The surface covered by this antibody Fv runs across the target's strands and neighboring loops and onto its helices, mixing hydrophobic side chains with charged ones. The target is a predicted DNA-binding protein of the UPF0251 family from Desulfuromusa.

Target sequence: MSPRPRKPRKCCPSRRPADHMFKPAGTPVSKLQVVELEADELEALSLCDRDAMTQAEAGEQMEVSRGTVQRLVTSGRKKIIEALLSGHVLVIKPHD

Starting Fv: VH: EVKLQESGPSLVKPSQTLSLTCSVTGDSIDSSYWSWIRQFPGNRLEYMGFVRSNGSAKYNPSLKSRISITRDTSKNQYYLDLNSVTTEDTAVYYCANKNLDYWGQGTTVTVSS VL: DIELTQSPATLSVTPGNSVSISCRASQSLARSEDLHALFWYQQKSHESPRLLIKYAMFLVSGIPSRFSGSGSGTDFTLSINSVETEDLAVYFCQQSLKSPKTFGGGTKLEIK

Structure prediction before any mutation:
């Protein structure tokens, strides 16, 4: 079991999906607000919420502190919920 | 609300190192990415580089041998060091987040004998 | 590096009229589908840049609706409908498709 730099290692051996945009149907794209989900936020969410890792385990894999994972998960959850409830465009940011 | 504030000397002599500090409030620097940008006389903007949440940095290749971006998470600050400056490094220096939607006020640095 | 060429370098306009500012990229800024990594900034005298438009066309919350963005691929436009006196500024495009991030040379908007 080895951590990988900045990529989800545990659940997906392939690279992350190409950058995507998720949007409400029926509204012109130009009138929507954008919420940007960072690659690190999505990685933390996939490890903790999809793969059910503890934040400490995710931190080990991401090579960051548990506190950093907690902040990433909190921010990522808020962004996703805001996009869903307010009808924003969710843009998935690439790894840098 | 995220706020960024640059600090450091306004005058640096050629061949010395320019050292600037960005103080961040409203967010933790260890859970986000933080950038330095500079603006030359005549308005031209140059992205200098950033430091990642894990402390590693990435630099504009035009500056790679001279630039260092570091951070101190206990102070919630990150730093720019630019070595061997010349008068061509005279600019307004900005700190900003990775996506460039929060900018500091900028600090003018003049490189002069 | 991706070069961004803005035109014109300077615009002079009477309040109430509309203007367009062009930004041309040296290569496509498309990331996928209709997502272009092109951003527009306004910089007033003695201030830091202010983000107006993300991803070529998405107006930032709090920016007046008279600002809009369009374009795709290599050619992008910032439009200001019914210019107001507070719109006096320099406008920049910026790309985030490839490292390093780069900016256009700026367009100075002057008010007659």
């Amino acid at each position: 079991m080895s951590p990988r730099p900045r990529k989800p290692r545990k659940c997906c051996p392939s690279r992350r999906p190409a950058d995507h945009m998720f949007k409400p149907a029926g509204t012109p794209v130009s009138k929507l607000q954008v919420v940007e989900l960072e690659a690190d936020e999505l990685e933390a969410l996939s490890l903790c919420d999809r793969d059910a890792m503890t934040q400490a385990e995710a931190g080990e894999q991401m090579e960051v502190s548990r506190g950093t994972v907690q902040r990433l998960v909190t921010s990522g959850r808020k962004k996703i919920i805001e996009a869903l409830l307010s009808g924003h465009v969710l843009v998935i940011k690439p790894h840098d | 609300e995220v706020k960024l504030q640059e600090s450091g000397p306004s005058l640096v002599k050629p061949s010395q190192t320019l050292s600037l500090t960005c103080s961040v409030t409203g967010d933790s620097i260890d859970s986000s990415y933080w950038s330095w940008i500079r603006q030359f006389p005549g308005n031209r903007l140059e992205y200098m580089g950033f430091v990642r949440s894990n402390g590693s940095a990435k630099y504009n290749p035009s500056l790679k041998s001279r630039i260092s971006i570091t951070r101190d998470t206990s102070k919630n600050q990150y730093y720019l060091d630019l070595n061997s400056v010349t008068t061509e490094d005279t600019a307004v220096y900005y700190c900003a987040n990775k996506n460039l939607d929060y900018w500091g006020q900028g600090t003018t640095v003049t490189v002069s004998s | 590096d991706i070069e961004l060429t803005q035109s014109p370098a300077t615009l002079s306009v009477t309040p109430g009229n509309s203007v367009s500012i062009s930004c041309r990229a040296s290569q496509s800024l498309a990331r996928s589908e209709d997502l272009h990594a092109l951003f527009w900034y306004q910089q007033k005298s003695h201030e830091s840049p202010r983000l107006l438009i993300k991803y070529a066309m998405f107006l930032v919350s709090g920016i007046p609706s008279r600002f809009s963005g369009s374009g795709s691929g290599t050619d992008f436009t910032l439009s200001i409908n019914s210019v107001e006196t507070e719109d006096l500024a320099v406008y920049f495009c910026q790309q985030s498709l490839k490292s390093p991030k780069t900016f256009g040379g700026g367009t100075k908007l002057e008010i007659k």

Every structure and binding effect described here is computed, not measured. Binder residues carry H: for the heavy chain or L: for the light chain, numbered sequentially along each, while target residues have no prefix. Each variant is built on and compared with the incumbent, the best design so far.

## Variant 1

Problem: What happens when H:F50H in CDR-H2 is paired with L:L35I in CDR-L1?

Solution: The pair ranks worse. H:Phe50 rests against Asp96, which the smaller histidine only grazes. L:Leu35 contacts Val91 on a strand, whereas isoleucine turns to His20 and Met21 in a loop. H:Ser28 and H:Ser31 also lose Arg71. This variant alone cannot apportion the blame.

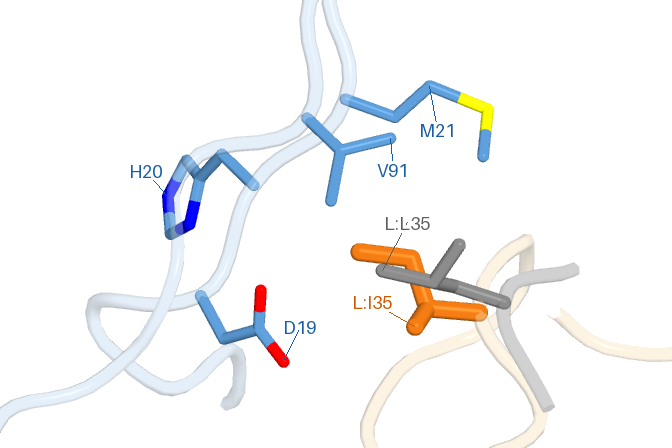
L:L35I near His20, Met21 and Val91, with the old side chain gray, the new one orange and target residues blue. Each close-up shows one of several predicted models, with close polar atoms joined by dashes; the text goes by what most predictions agree on, which may be fewer bonds.

## Variant 2

Problem: How does H:N99S in CDR-H3 fare?

Solution: The ranking is essentially unchanged. Asparagine hydrogen-bonds to Glu38 and Lys93, while the shorter serine keeps only Lys93. The bond to Glu38 appears dispensable.

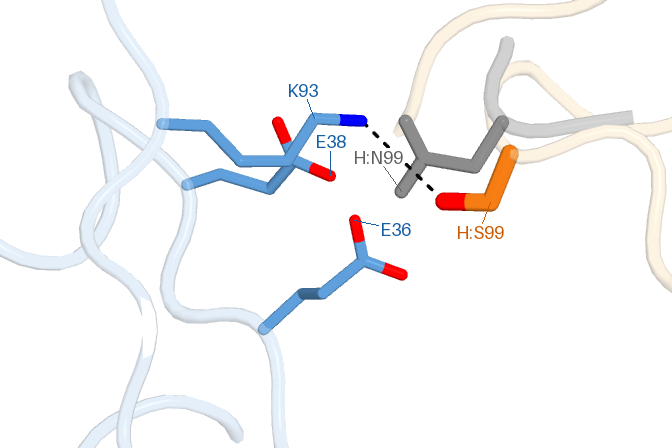
H:N99S with Glu38 and Lys93.

## Variant 3

Problem: What does L:F58L do in CDR-L2?

Solution: Predicted binding is far weaker. The phenylalanine lies against a hydrophobic patch of Val29, Val34 and Val89, and with leucine the complex cannot be modelled reliably. Leucine is hydrophobic too, so the ring's size and flat shape probably matter.

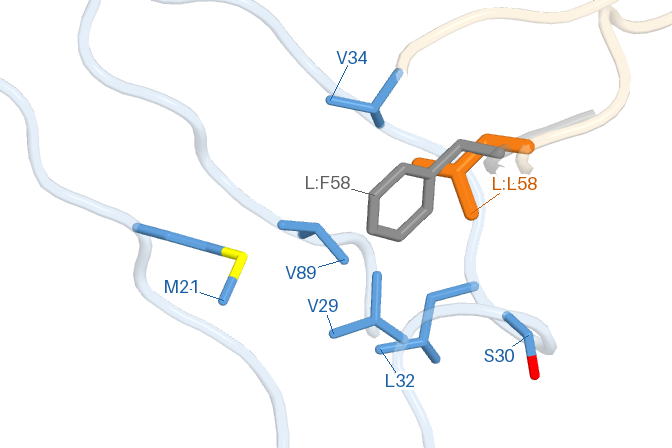
L:F58L with Val29, Val34 and Val89.

## Variant 4

Problem: What follows from putting an aromatic ring in CDR-L1 with L:L35Y?

Solution: It ranks about level with the incumbent. Tyrosine keeps leucine's contact with Val91, reaches Asp19, His20 and Met21, and hydrogen-bonds to the Ile92 backbone. Across the interface, however, H:Asp30 loses its bonds to Thr68 and Arg71. The gains and losses may cancel.

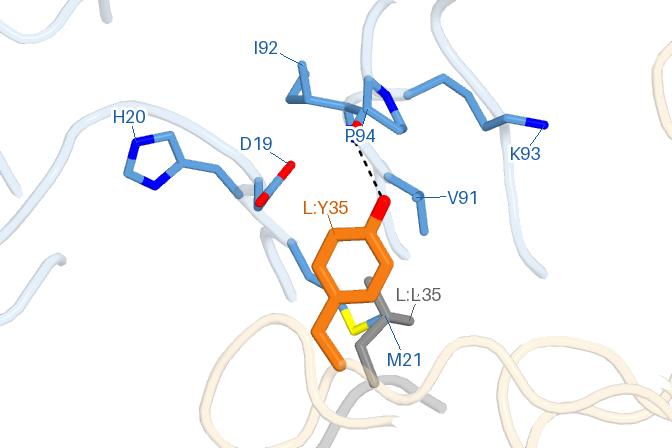
L:L35Y with Asp19, His20, Met21, Val91 and Ile92.

## Variant 5

Problem: How do L:Y55F and L:S61D perform together in CDR-L2?

Solution: This variant ranks worse. Phenylalanine preserves the packing of L:Tyr55 against Val34, Glu36 and Val91, but has no hydroxyl to bond with Glu36. The aspartate still hydrogen-bonds to Gln33, as the serine's backbone does. The missing hydroxyl is a plausible cause, though neither mutation is tested alone.

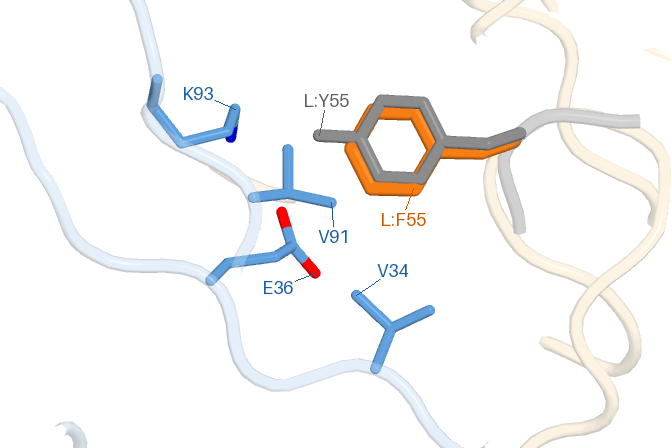
L:Y55F with Val34, Glu36 and Val91.

## Variant 6

Problem: What is the effect of adding a negative charge to CDR-H1 with H:S28E?

Solution: Predicted binding hardly moves. Serine and glutamate both sit against Arg71 on a target helix. The opposite charges could pair, but no salt bridge forms in the model.

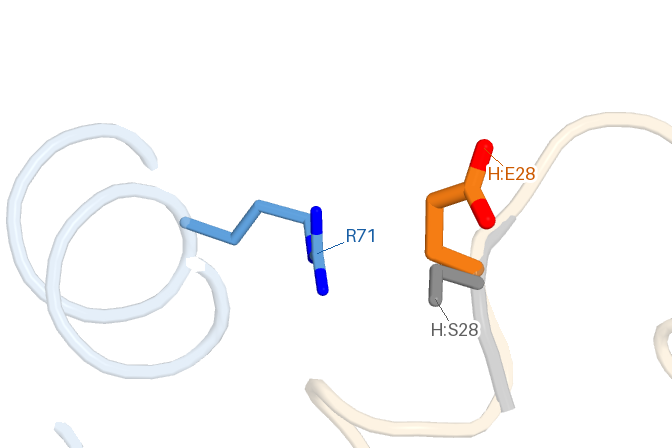
H:S28E beside Arg71.

## Variant 7

Problem: Where does L:M57E in CDR-L2 leave the design?

Solution: It ranks much the same. Methionine touches Ser30, and glutamate touches neighboring Val29 instead. Tolerance of such different chemistry suggests a peripheral position.

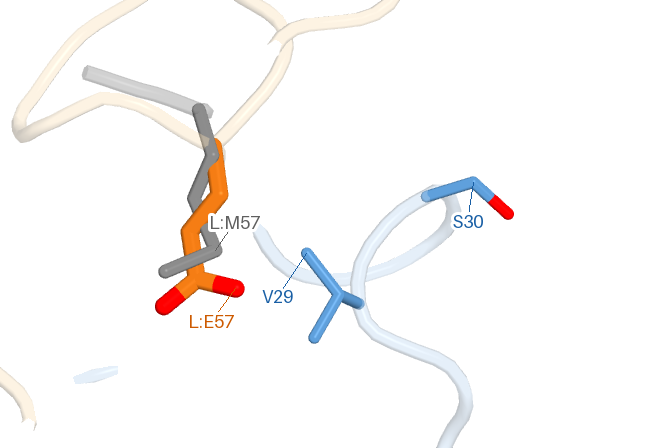
L:M57E with Val29 and Ser30.

## Variant 8

Problem: What comes of placing a positive charge in CDR-L2 with L:Y55K?

Solution: The variant ranks far worse, and no dependable binding arrangement emerges. Lysine could in principle pair with Glu36, but a flexible, charged chain is probably a poor substitute for the tyrosine ring over Val34 and Val91.

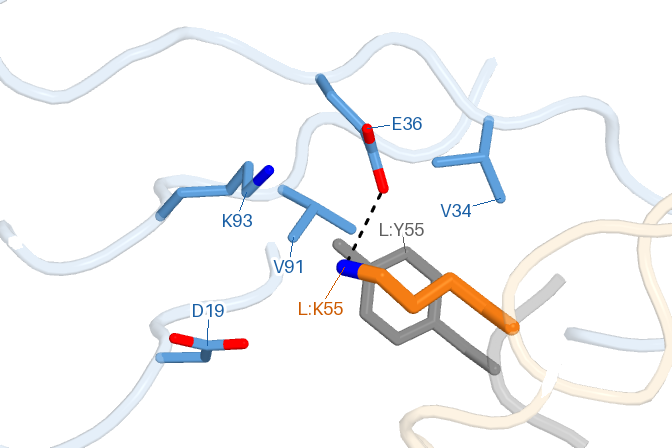
L:Y55K with Val34, Glu36 and Val91.

## Variant 9

Problem: What does L:L35I do on its own?

Solution: Predicted binding is weaker. Isoleucine again gives up Val91, this time for Asp19, His20 and Met21. Branching close to the backbone may steer it away from the strand. Leucine and tyrosine both reach Val91, which suggests that this contact is worth more than the loop contacts.

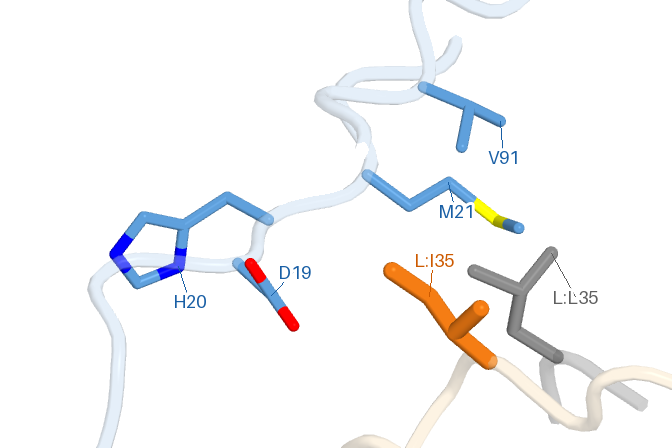
L:L35I with Asp19, His20, Met21 and Val91.

## Variant 10

Problem: How does L:Y55K fare alongside another CDR-L2 mutation, L:L59M?

Solution: Together they rank far worse, with the Fv's placement uncertain. In the incumbent, L:Tyr55 covers the strands and L:Leu59 bonds to Gln33 through its backbone. Since L:Y55K alone has the same effect, we learn only that methionine does not rescue it.

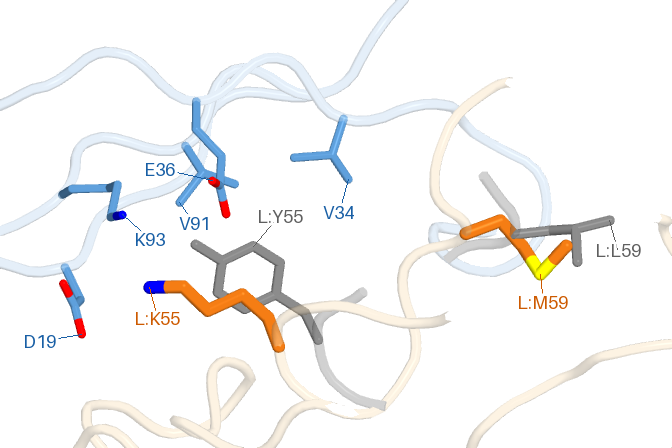
L:Y55K and L:L59M, with target residues Val34, Glu36 and Val91.

## Variant 11

Problem: What happens with H:R52W in CDR-H2?

Solution: It ranks worse. Arginine makes only glancing contact with Asp96, while tryptophan settles against Asp40 and Val64. The added packing does not explain the decline, though losing a positive charge near acidic residues might.

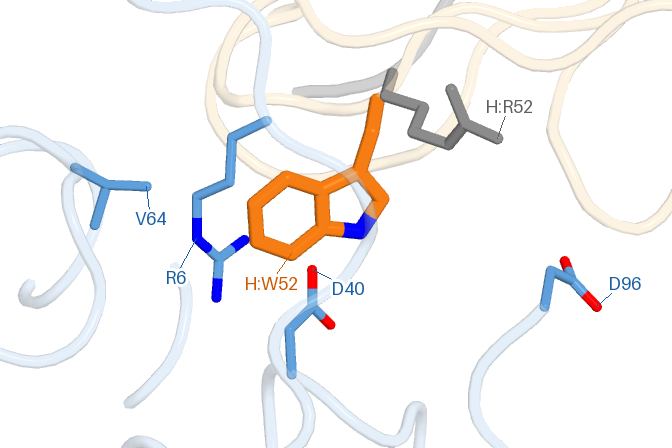
H:R52W with Asp40, Val64 and Asp96.

## Variant 12

Problem: How does a small polar residue do in CDR-L2, as in L:Y55N?

Solution: Predicted binding is much weaker, and the model yields no trustworthy complex. Asparagine can form hydrogen bonds, but is probably too short to bond with Glu36 and cover Val34 and Val91 as tyrosine does. As with lysine, the ring seems to be missed.

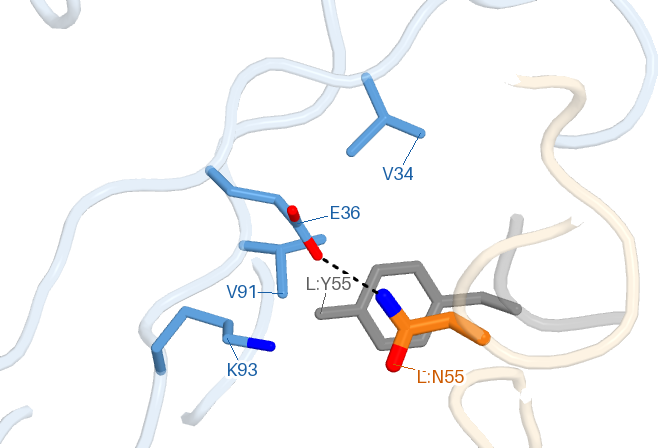
L:Y55N with Val34, Glu36 and Val91.

## Variant 13

Problem: What does the charge reversal L:K54E do in the framework beside CDR-L2?

Solution: The design ranks far worse, with no reliable docking position. L:Lys54 forms a salt bridge with Glu36. Glutamate would replace that attraction with repulsion, close to where H:Asp101 already brings a negative charge.

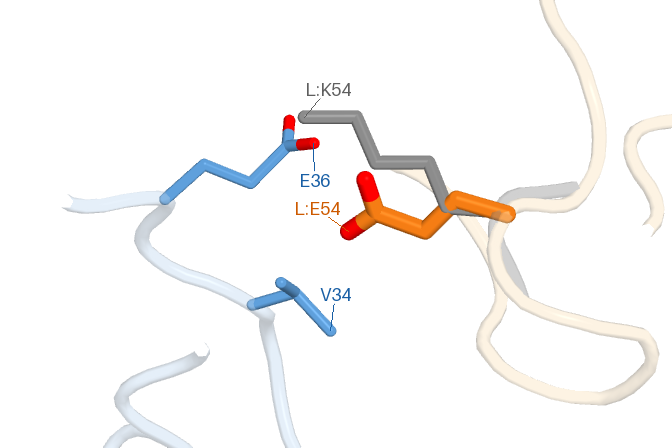
L:K54E, laid onto the earlier design's pose, with Val34 and Glu36.

## Variant 14

Problem: What is the result of H:S53V in CDR-H2?

Solution: This variant ranks better and becomes the incumbent. Serine's hydrogen bond to Asp40 gives way to valine packing against the same helix residue, and H:Ser31 gains contact with Leu72. A snug fit may be worth more here than a bond that water could also supply.

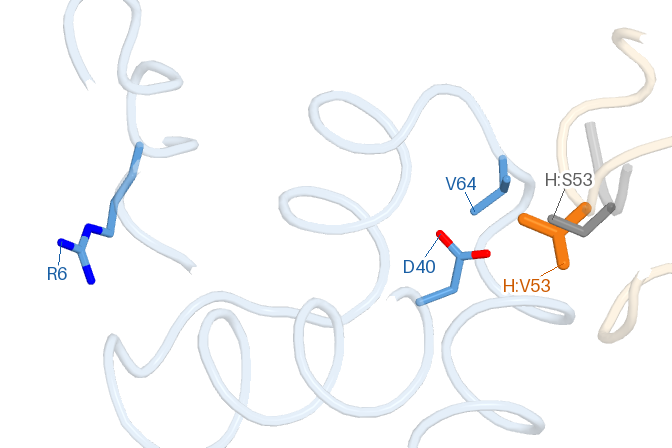
H:S53V with Asp40 and Val64.

## Variant 15

Problem: How does H:Y33K in CDR-H1 affect the design?

Solution: Predicted binding is stronger, and the mutation joins H:S53V in the incumbent. Tyrosine hydrogen-bonds to Asp40 and leans on Asp96, whereas lysine forms salt bridges with both and with Glu38. H:Lys98 loses Glu38 in the process. A positive charge appears well suited to this acidic cluster.

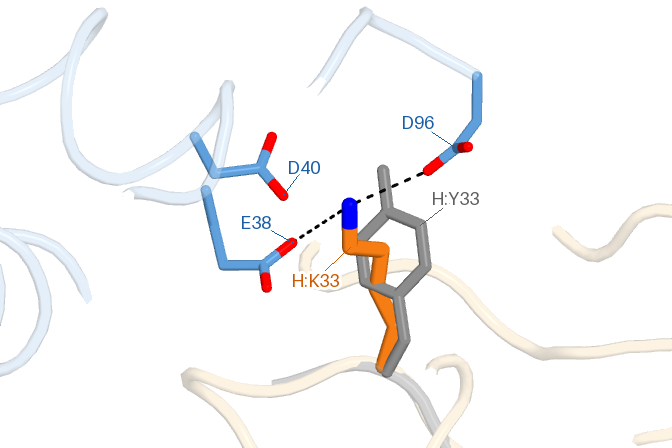
H:Y33K with Glu38, Asp40 and Asp96.

## Variant 16

Problem: What happens when H:D30S removes a charge from CDR-H1?

Solution: The ranking holds about steady, so the incumbent stays. Aspartate hydrogen-bonds to Thr68 and forms a salt bridge with Arg71, while serine scarcely reaches either. Those bonds apparently add little, perhaps because they are exposed to solvent.

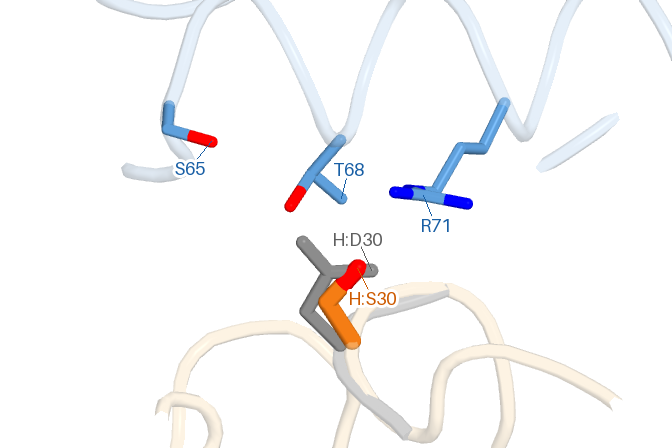
H:D30S with Thr68 and Arg71.

## Variant 17

Problem: What do H:S31A in CDR-H1 and H:K98Y in CDR-H3 do together?

Solution: The pair ranks better, and both are carried forward. Alanine keeps serine's contacts with Arg71 and Leu72. Tyrosine stays against Asp96, exchanging lysine's salt bridge for a hydrogen bond. H:Lys58 now pairs with Asp96, while H:Lys33 loses its bridges to Asp40 and Asp96. Less crowding of positive charges could help, as could a less polar neighbor for Leu72, but the two mutations cannot be separated.

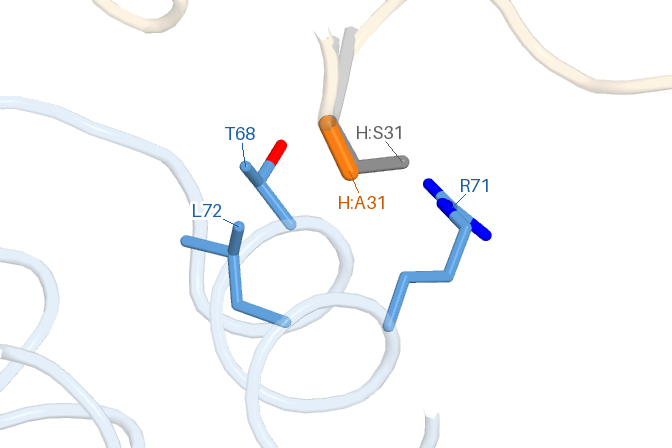
H:S31A with Arg71 and Leu72.

## Variant 18

Problem: What does the bulkier side chain of L:S61Y do in CDR-L2?

Solution: Predicted binding is about the same, and the mutation is not kept. Serine only brushes Gln33, while tyrosine rests against it. Extra contact with this polar loop residue seems to count for little.

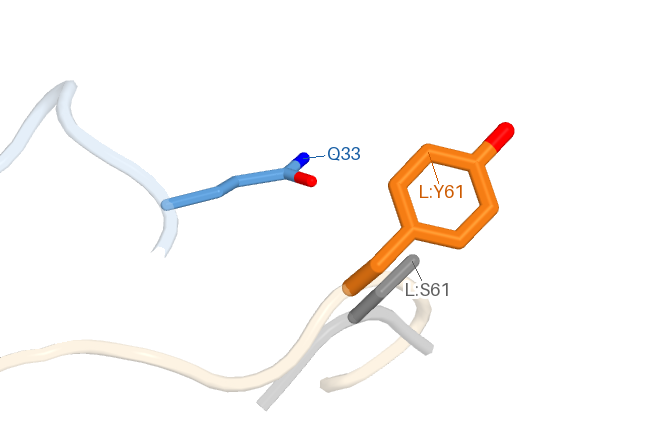
L:S61Y beside Gln33.

## What the target wants

The best design is variant 17, which carries H:S31A, H:Y33K, H:S53V and H:K98Y. It ranks far better than the start, and its interface is predicted with confidence.

Final Fv: VH: EVKLQESGPSLVKPSQTLSLTCSVTGDSIDASKWSWIRQFPGNRLEYMGFVRVNGSAKYNPSLKSRISITRDTSKNQYYLDLNSVTTEDTAVYYCANYNLDYWGQGTTVTVSS VL: DIELTQSPATLSVTPGNSVSISCRASQSLARSEDLHALFWYQQKSHESPRLLIKYAMFLVSGIPSRFSGSGSGTDFTLSINSVETEDLAVYFCQQSLKSPKTFGGGTKLEIK

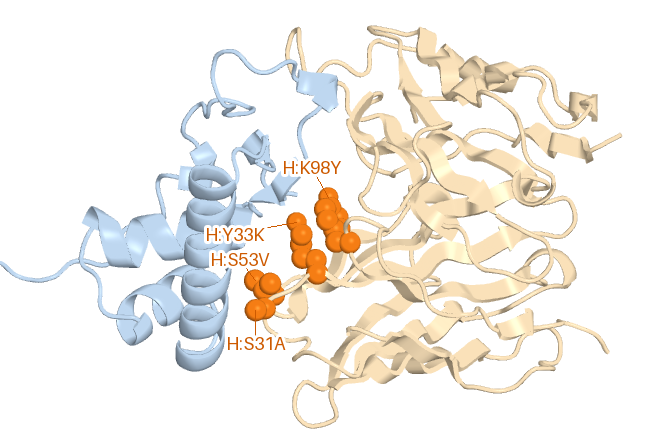
The final complex, with the target pale blue, the binder pale orange and side chains that differ from the start as orange spheres.

On the light chain, the predictions favor keeping the residues that face the strands. L:Tyr55 supplies a ring over Val34 and Val91 and a hydroxyl for Glu36, L:Lys54 a positive charge for Glu36, and L:Phe58 a ring against Val29 and Val34. Position L:35 needs a side chain that reaches Val91, such as leucine or tyrosine.

On the heavy chain, they favor a small hydrophobic valine at H:53, which ends up against Asp40 and Val64, and hydrogen-bond donors or positive charges around Asp96, supplied by H:Arg52, H:Lys58 and H:Tyr98. Lysine at H:33 helps when introduced, though its salt bridges do not persist in the final model. H:Ala31 and H:Tyr98 are supported only as a pair.

The substitutions tried at H:28, H:30, H:99, L:57 and, on its own, L:61 make little difference. The predictions argue against giving up the ring at L:55 or L:58, placing an acid at L:54, or using isoleucine at L:35 or tryptophan at H:52.